A nanobody against a DUF1871 domain-containing protein

The starting design was a nanobody (VHH) of 118 residues, modelled against a DUF1871 domain-containing protein with CDR1, CDR2, CDR3 and part of its framework all touching a patch of loops and adjoining helices. The structures and binding effects described here were all computed, and none was measured. Residues are numbered sequentially along each chain, without an antibody numbering scheme.

Target sequence: MKTEEILTRIINAWDPLALLAGGAPSNEYDIEIKVICKQVNAATNETQIAQIIYTTFREKTGIELNLLSCLKCAFIVVQEIKGNQQ

Starting nanobody: EVQLVESGGGLVQPGGSLRLSCAASDYIFNILWMGWYRQAPGKGREFVAAILVIGRTIYADSVKGRFTISRDNSKNTVYLQMNSLRAEDTAVYYCAALESYDGAKIYWGQGTQVTVSS

Structure prediction before any mutation:
Amino acid sequence: MKTEEILTRIINAWDPLALLAGGAPSNEYDIEIKVICKQVNAATNETQIAQIIYTTFREKTGIELNLLSCLKCAFIVVQEIKGNQQ
Amino acid sequence: EVQLVESGGGLVQPGGSLRLSCAASDYIFNILWMGWYRQAPGKGREFVAAILVIGRTIYADSVKGRFTISRDNSKNTVYLQMNSLRAEDTAVYYCAALESYDGAKIYWGQGTQVTVSS
């Protein structure tokens, strides 16, 4: 599973702005997902991913997400990436 | 208690235009987005459009290119410009606002009727 597919599933399930629960199109976070995906690789740790998520959402939406929430999301992302390494 | 007040609904012929307005009755602290939903008779409520705090806009596919969401300088009033109206746009239009993510509360207006008919 590609990193972008992992990020898409995790970020859409998290739905940090309650947009998808409100009925917005399912691709509404794709802008953020693509920006995050370009900055994430096998060496990127949870703290770095959390900062990337926070900064990306602030830049693209103007909303400052809770950093603990960003870190929880980042932890799931790293676990999913490691799981696909078998 | 904060209430959202819609206005601008009415009867219009196909191809016509209407402009809806929605104003908060009092200050809403930490608005994350404001937007519009609609509900046709016998159907569920569906998303129409939203505007985020930074000004980014989101539209349902069914209204893209025809509807435009905007807001005033106070950011407590949003507008929905509806052009090229069709019979399927007939619905009660509801304003919605999301306040604060971590204790998220969605405020709903009471709705304004839009009827597109010959």

In CDR1, Trp33 hydrogen-bonded to the backbone of target Leu17 and rested on target Leu19, while Leu32 met target Ile63. Framework residues Tyr37 and Phe47 covered the target's Gly22 to Ala24, with Tyr37 bonding to the Gly22 backbone. In CDR2, Leu52, Val53 and Ile54 lay over the target's Thr61 and Gly62, and Ile58 touched its Leu19 and Glu28. Arg56 formed salt bridges with target Glu28 and Glu32 and hydrogen bonds to the backbone of Glu28 and Lys60. From CDR3, Tyr101 reached target Pro16.

Each step made substitutions in the nanobody and was compared with the baseline, meaning the best design up to that point. Substitutions were carried forward only when they produced a new baseline.

Step 1, Tyr101Arg in CDR3, was predicted to leave binding about the same. The tyrosine had rested on target Pro16, whereas the arginine found no stable partner. The Pro16 contact therefore seemed to contribute little, and the tyrosine stayed.

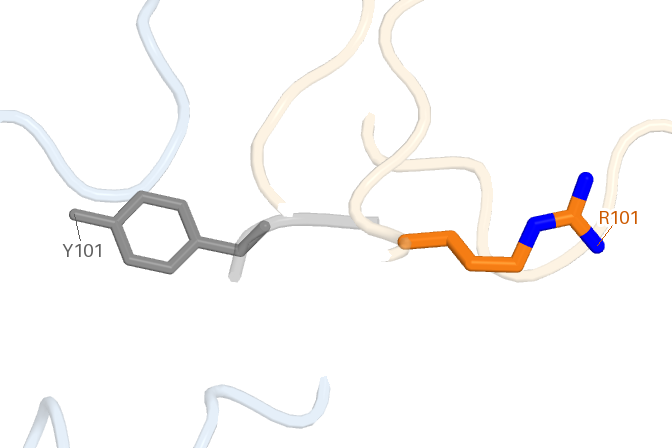
Tyr101Arg, with the old binder laid onto the new pose and no target residue near enough to draw; close-ups show old side chains in gray, new ones in orange and target residues in blue. Each close-up shows one of several predicted models, with close polar atoms joined by dashes; the description keeps to bonds found in a majority of the models.

In step 2, Leu32Phe + Ile58Val was predicted to boost binding and became the baseline. In CDR1, Phe32 kept the contact with target Ile63 and added Leu17 and Leu65. In CDR2, the shorter Val58 gave up target Leu19 but stayed against Glu28. An aromatic ring spanning hydrophobic side chains from two target loops is a plausible source of the gain, though the substitutions were not separated here.

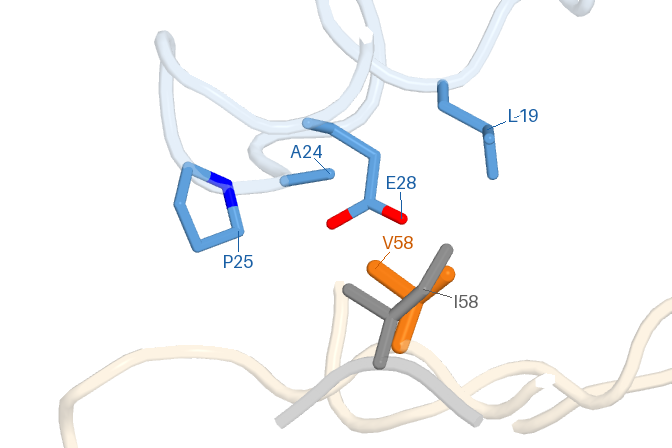
Ile58Val beside target Leu19, Ala24, Pro25 and Glu28.

Step 3 brought Trp33Tyr + Leu52Lys and a large predicted drop in binding. The variant had no reliable pose and was discarded. Tyrosine may have been unable to reproduce the tryptophan's bond to the target Leu17 backbone, and lysine put a charge where leucine had lain against target Thr61. Either could have been responsible.

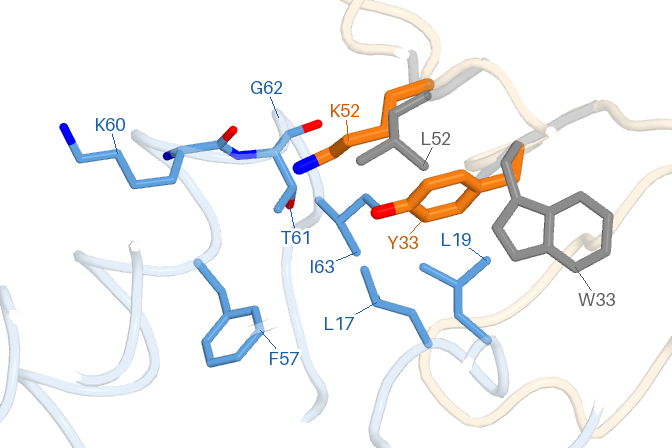
Trp33Tyr + Leu52Lys laid onto the earlier design's pose, with target residues including Leu17, Leu19, Thr61 and Ile63.

Trp33Phe + Thr57Glu, in step 4, was predicted to diminish binding sharply, and the baseline stood. No dependable pose emerged. Phenylalanine is aromatic but lacks the indole NH that presumably bonded to target Leu17. In CDR2, Thr57 had only grazed target Glu28, but a glutamate there could have been repelled by it.

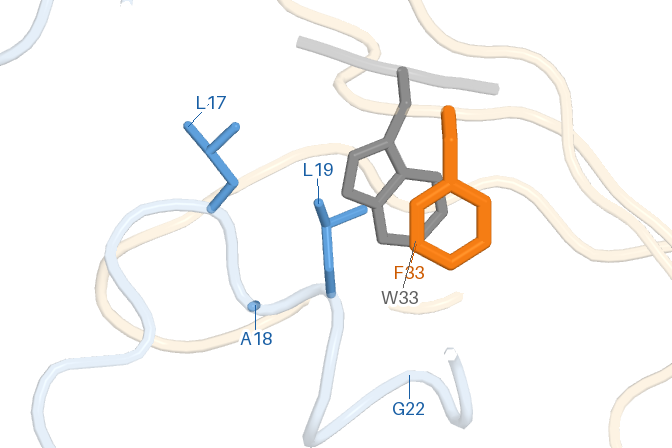
Trp33Phe near target Leu17, Ala18, Leu19 and Gly22.

Step 5, Phe29Pro, made no appreciable difference to predicted binding and was not kept. Neither residue at this CDR1 position held a contact with the target, which may explain why so drastic a change was tolerated.

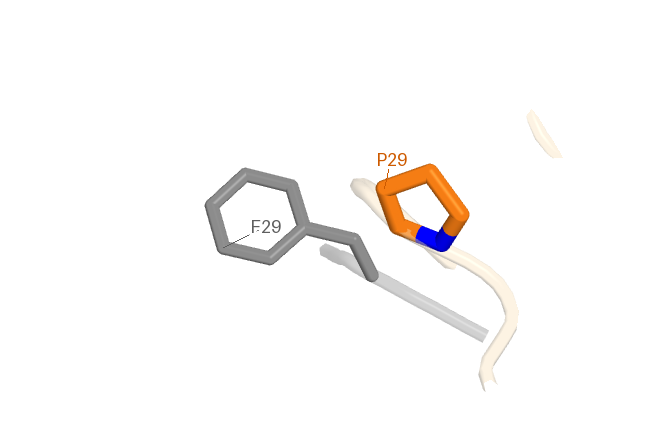
Phe29Pro, with no target residue close enough to be drawn.

Step 6 tried Val58Ile + Ile106Asp, and predicted binding held level. Ile58 regained target Leu19, while the nanobody's Leu98 lost its contact with target Leu17. Position 106, in CDR3, stayed clear of the target with either residue. The gain and loss may have offset each other, and the baseline was unchanged.

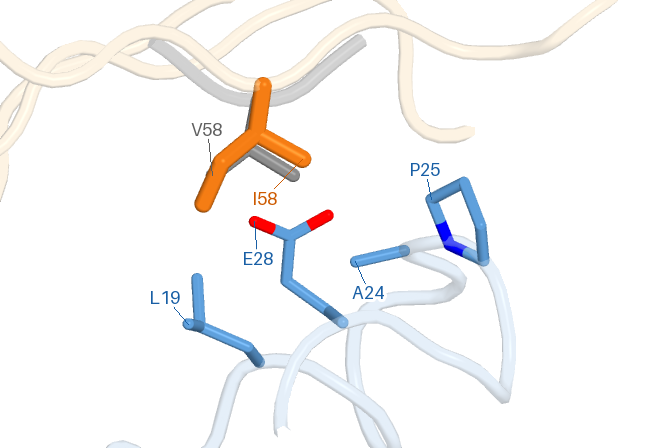
Val58Ile beside target Leu19, Ala24, Pro25 and Glu28.

In step 7, Phe32Asp + Tyr59Trp was predicted to diminish binding and was dropped. Asp32 still touched target Ile63 but lost Leu17 and Leu65, while position 59 in CDR2 merely brushed target Pro25 before and after. The likelier cause was the small, charged aspartate, a poor partner for a hydrophobic patch.

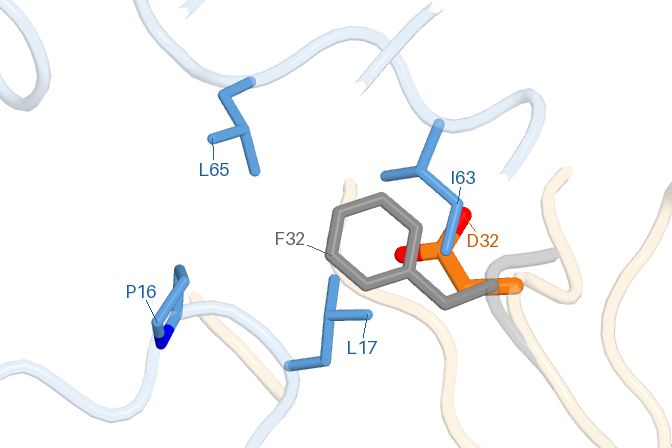
Phe32Asp among target Pro16, Leu17, Ile63 and Leu65.

Predicted binding was essentially unaffected by step 8, Val53Asn + Tyr59Arg, so the baseline remained. Asn53 lay against target Gly62 as the valine had, and Arg59 stayed at the fringe of target Pro25. Both CDR2 positions appeared to accept polar side chains.

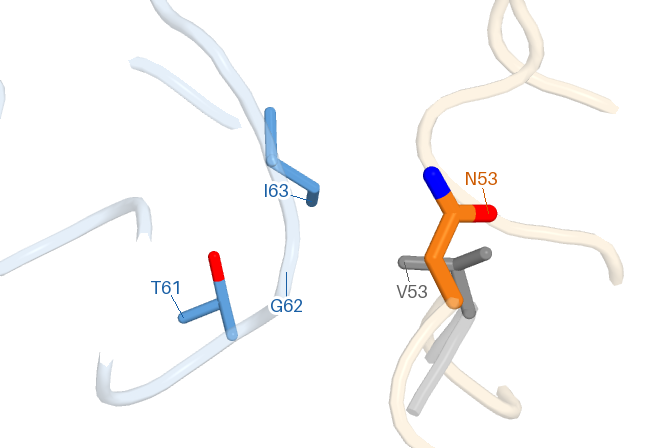
Val53Asn near target Thr61, Gly62 and Ile63.

Step 9 combined Leu98Ile + Ile106Asp in CDR3, was predicted to boost binding greatly, and gave a new baseline. The substituted residues' own contacts do not explain this: Ile98 lost the leucine's packing on target Leu17, and Asp106 touched nothing steadily. Elsewhere, Leu52 picked up target Leu19 and Val58 picked up target Ala24, suggesting that the nanobody had settled a little differently. Asp106 had brought no net gain in step 6, which hints at a role for Ile98 without isolating it.

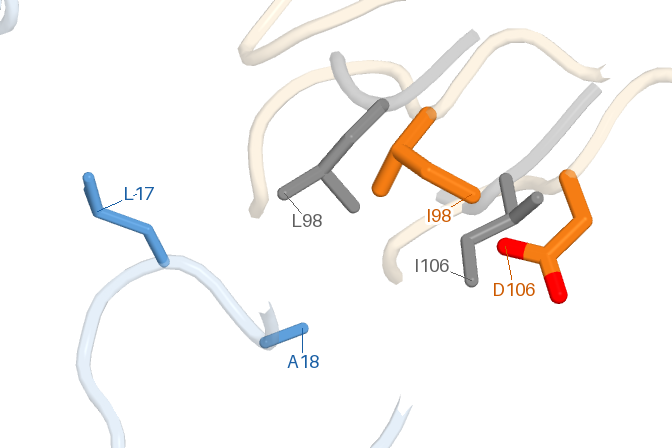
Leu98Ile + Ile106Asp, shown with target Leu17 and Ala18.

Ile31Leu, in step 10, was predicted to boost binding and joined the baseline. This CDR1 position went from having no regular target contact to skimming target Ile63. As the only substitution it earned the credit, although so light a touch hardly explains the gain.

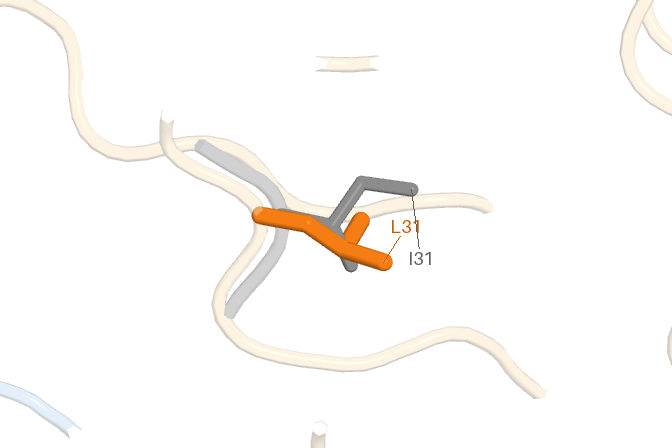
Ile31Leu, with no target residue within drawing distance.

Step 11, Leu52Ser + Arg56Tyr, was predicted to diminish binding severely and was set aside, with no credible pose. Serine removed most of a side chain that had packed against target Leu19 and Thr61. Tyrosine removed the positive charge that had paired with target Glu28 and Glu32. The two losses could not be weighed separately.

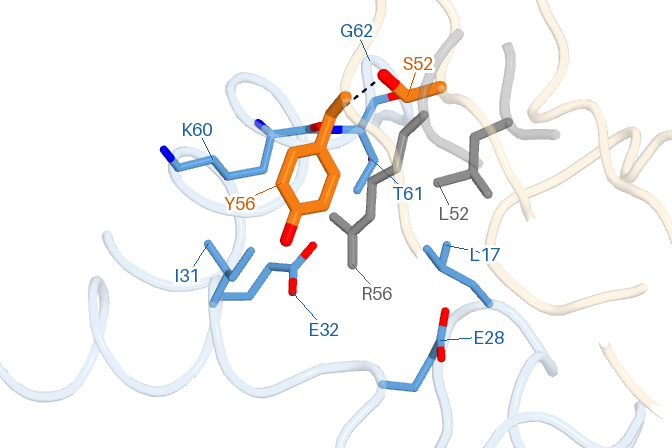
Leu52Ser + Arg56Tyr, with target residues including Glu28, Glu32, Lys60 and Thr61.

With Leu52Asp + Ile54Tyr in step 12, predicted binding fell steeply and the baseline held. The variant could not be placed with confidence. Aspartate would have brought a charge up against target Leu19, and tyrosine may have been too bulky to sit on target Thr61 and Gly62 as the isoleucine had.

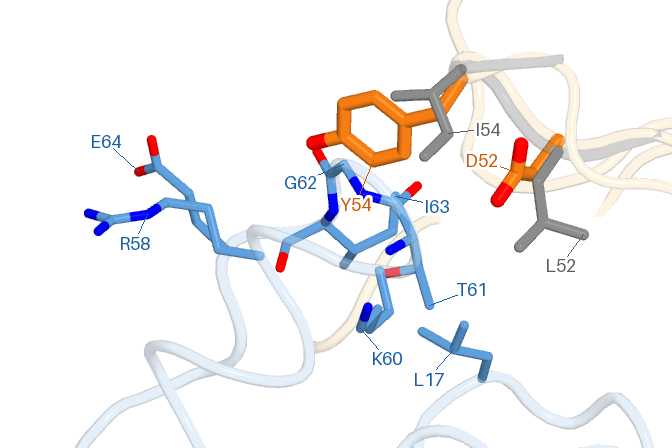
Leu52Asp + Ile54Tyr laid onto the earlier design's pose, with target residues including Leu17, Thr61, Gly62 and Ile63.

Step 13, Ile54Arg + Val58Arg, was predicted to diminish binding heavily and was not retained. Ile54 had fitted against target Thr61 and Gly62, and Val58 against target Ala24 and Glu28. With long, charged side chains at both positions the pose became uncertain, suggesting that nearby acidic residues could not make up for the loss of compact packing.

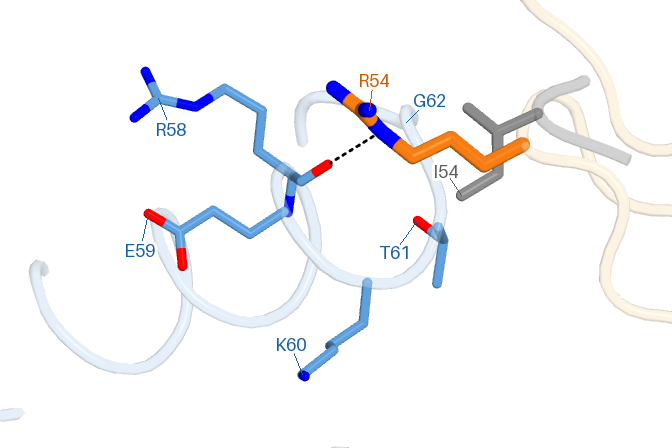
Ile54Arg beside the target stretch from Arg58 to Gly62.

In step 14, Ala104Pro left predicted binding much as it was. This CDR3 alanine had only a glancing contact with target Ala18 and the proline had no lasting one, so little seemed to be at stake. The baseline kept its alanine.

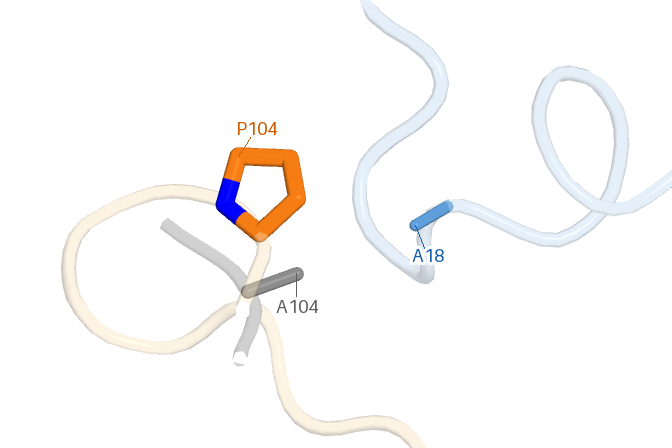
Ala104Pro near target Ala18.

Arg56Lys + Val58Ala, in step 15, was predicted to diminish binding by a wide margin and was rejected. No trustworthy pose was found. Lysine preserves the charge but lacks the broad guanidinium group, which probably let arginine engage target Glu28, Glu32 and the Lys60 backbone together. Alanine also offered less surface to target Ala24 and Glu28, so the lysine cannot take all the blame.

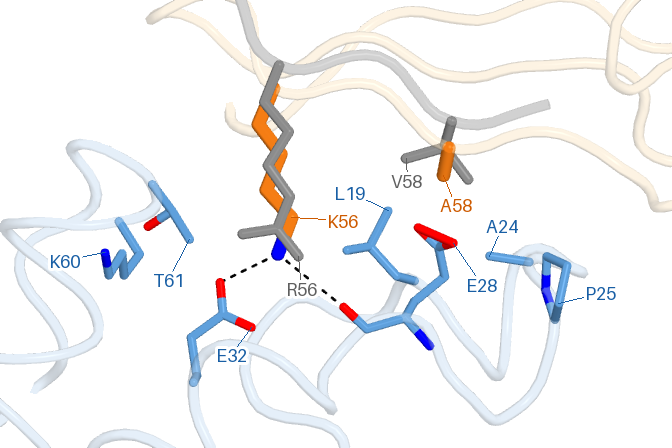
Arg56Lys + Val58Ala, with target residues including Ala24, Glu28, Glu32 and Lys60.

Step 16 made the single substitution Trp33Ile, which was predicted to diminish binding drastically. The pose was no longer well defined, and the tryptophan stayed. Isoleucine is hydrophobic but offers neither a side-chain hydrogen bond to target Leu17 nor a wide ring to cover target Leu19. Together with steps 3 and 4, this suggested a need for the indole's particular size and geometry.

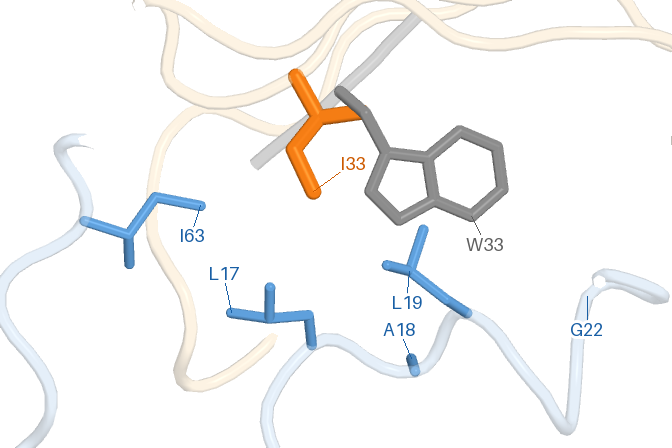
Trp33Ile among target Leu17, Ala18, Leu19, Gly22 and Ile63.

In step 17, Phe32Trp + Ala104Leu was predicted to boost binding and was adopted as the baseline. By then Phe32 was contacting only Leu17 and Ile63 on the target, and the larger Trp32 reached Leu65 as well. Leu52 gained target Ile63, and Tyr101 gained target Leu65 and Asn66. Leu104 brushed target Ala18 just as alanine had, making the tryptophan the more likely, though unproven, contributor.

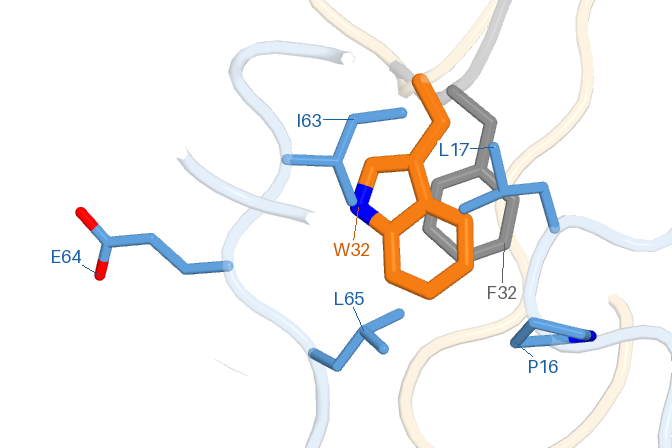
Phe32Trp against target Pro16, Leu17, Ile63, Glu64 and Leu65.

Step 18, Trp32Leu + Leu52Ser, produced a large fall in predicted binding and was abandoned, with no convincing pose. Both substitutions shrank side chains that had shared target Ile63, and they also put the contacts with target Leu17, Leu19, Thr61 and Leu65 at risk. The starting design had held a pose with Leu32, which points toward the serine or the combination.

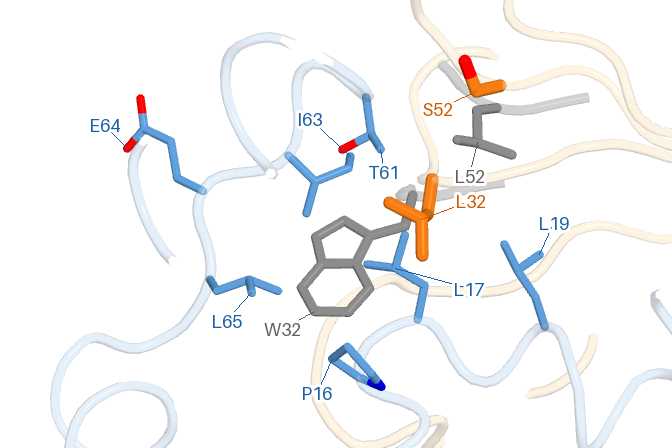
Trp32Leu + Leu52Ser, with target residues including Leu17, Leu19, Ile63 and Leu65.

Ile98Leu + Tyr101Phe, in step 19, was predicted to diminish binding strongly and was not carried forward. Position 98 only skimmed target Leu17 and Ala18 with either residue, but Phe101 lost the tyrosine's contacts with target Leu65 and Asn66. Trp32 also lost target Leu65, and Leu52 lost target Ile63. The missing hydroxyl may have mattered, although tyrosine had been dispensable in the different setting of step 1. Undoing Leu98Ile from step 9 is also a plausible cause.

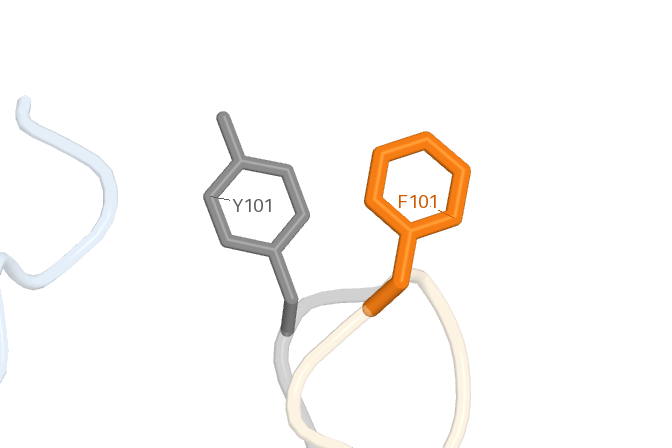
Tyr101Phe, with the old binder laid onto the new pose and no target residue close enough to be drawn.

The best design was the baseline from step 17, which differed from the start by Ile31Leu + Leu32Trp + Ile58Val + Leu98Ile + Ala104Leu + Ile106Asp. Its interface was modelled with confidence, and it was predicted to bind far better than the starting nanobody.

Final nanobody: EVQLVESGGGLVQPGGSLRLSCAASDYIFNLWWMGWYRQAPGKGREFVAAILVIGRTVYADSVKGRFTISRDNSKNTVYLQMNSLRAEDTAVYYCAAIESYDGLKDYWGQGTQVTVSS

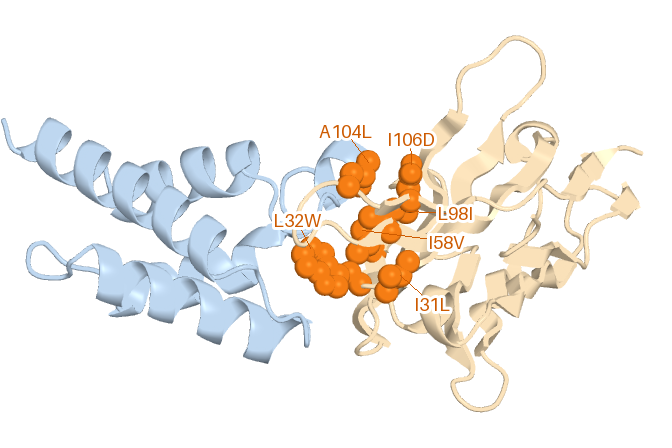
The whole final complex, with the target in pale blue, the binder in pale orange and side chains that differ from the start as orange spheres.

Against this target, the predictions favored a large aromatic at nanobody position 32, spanning target Leu17, Ile63 and Leu65, next to Trp33, which bonded to the Leu17 backbone and covered Leu19. In CDR2 they favored Arg56 facing target Glu28 and Glu32, flanked by aliphatic side chains: Leu52 on Leu19, Thr61 and Ile63, Ile54 on Thr61 and Gly62, and valine or isoleucine at 58 against Glu28. Framework Tyr37 and Phe47 covered target Gly22 to Ala24 but were never varied. Leu31 helped despite little direct contact, and Ile98 and Tyr101 were best kept together, with the tyrosine reaching target Leu65 and Asn66. Positions 29, 53, 59 and 104 tolerated the changes tried.

The predictions argued most clearly against replacing Trp33. From paired substitutions, they also argued against exchanging Arg56, even for lysine, and against aspartate at 32, polar or charged residues at 52, tyrosine or arginine at 54, and arginine or alanine at 58.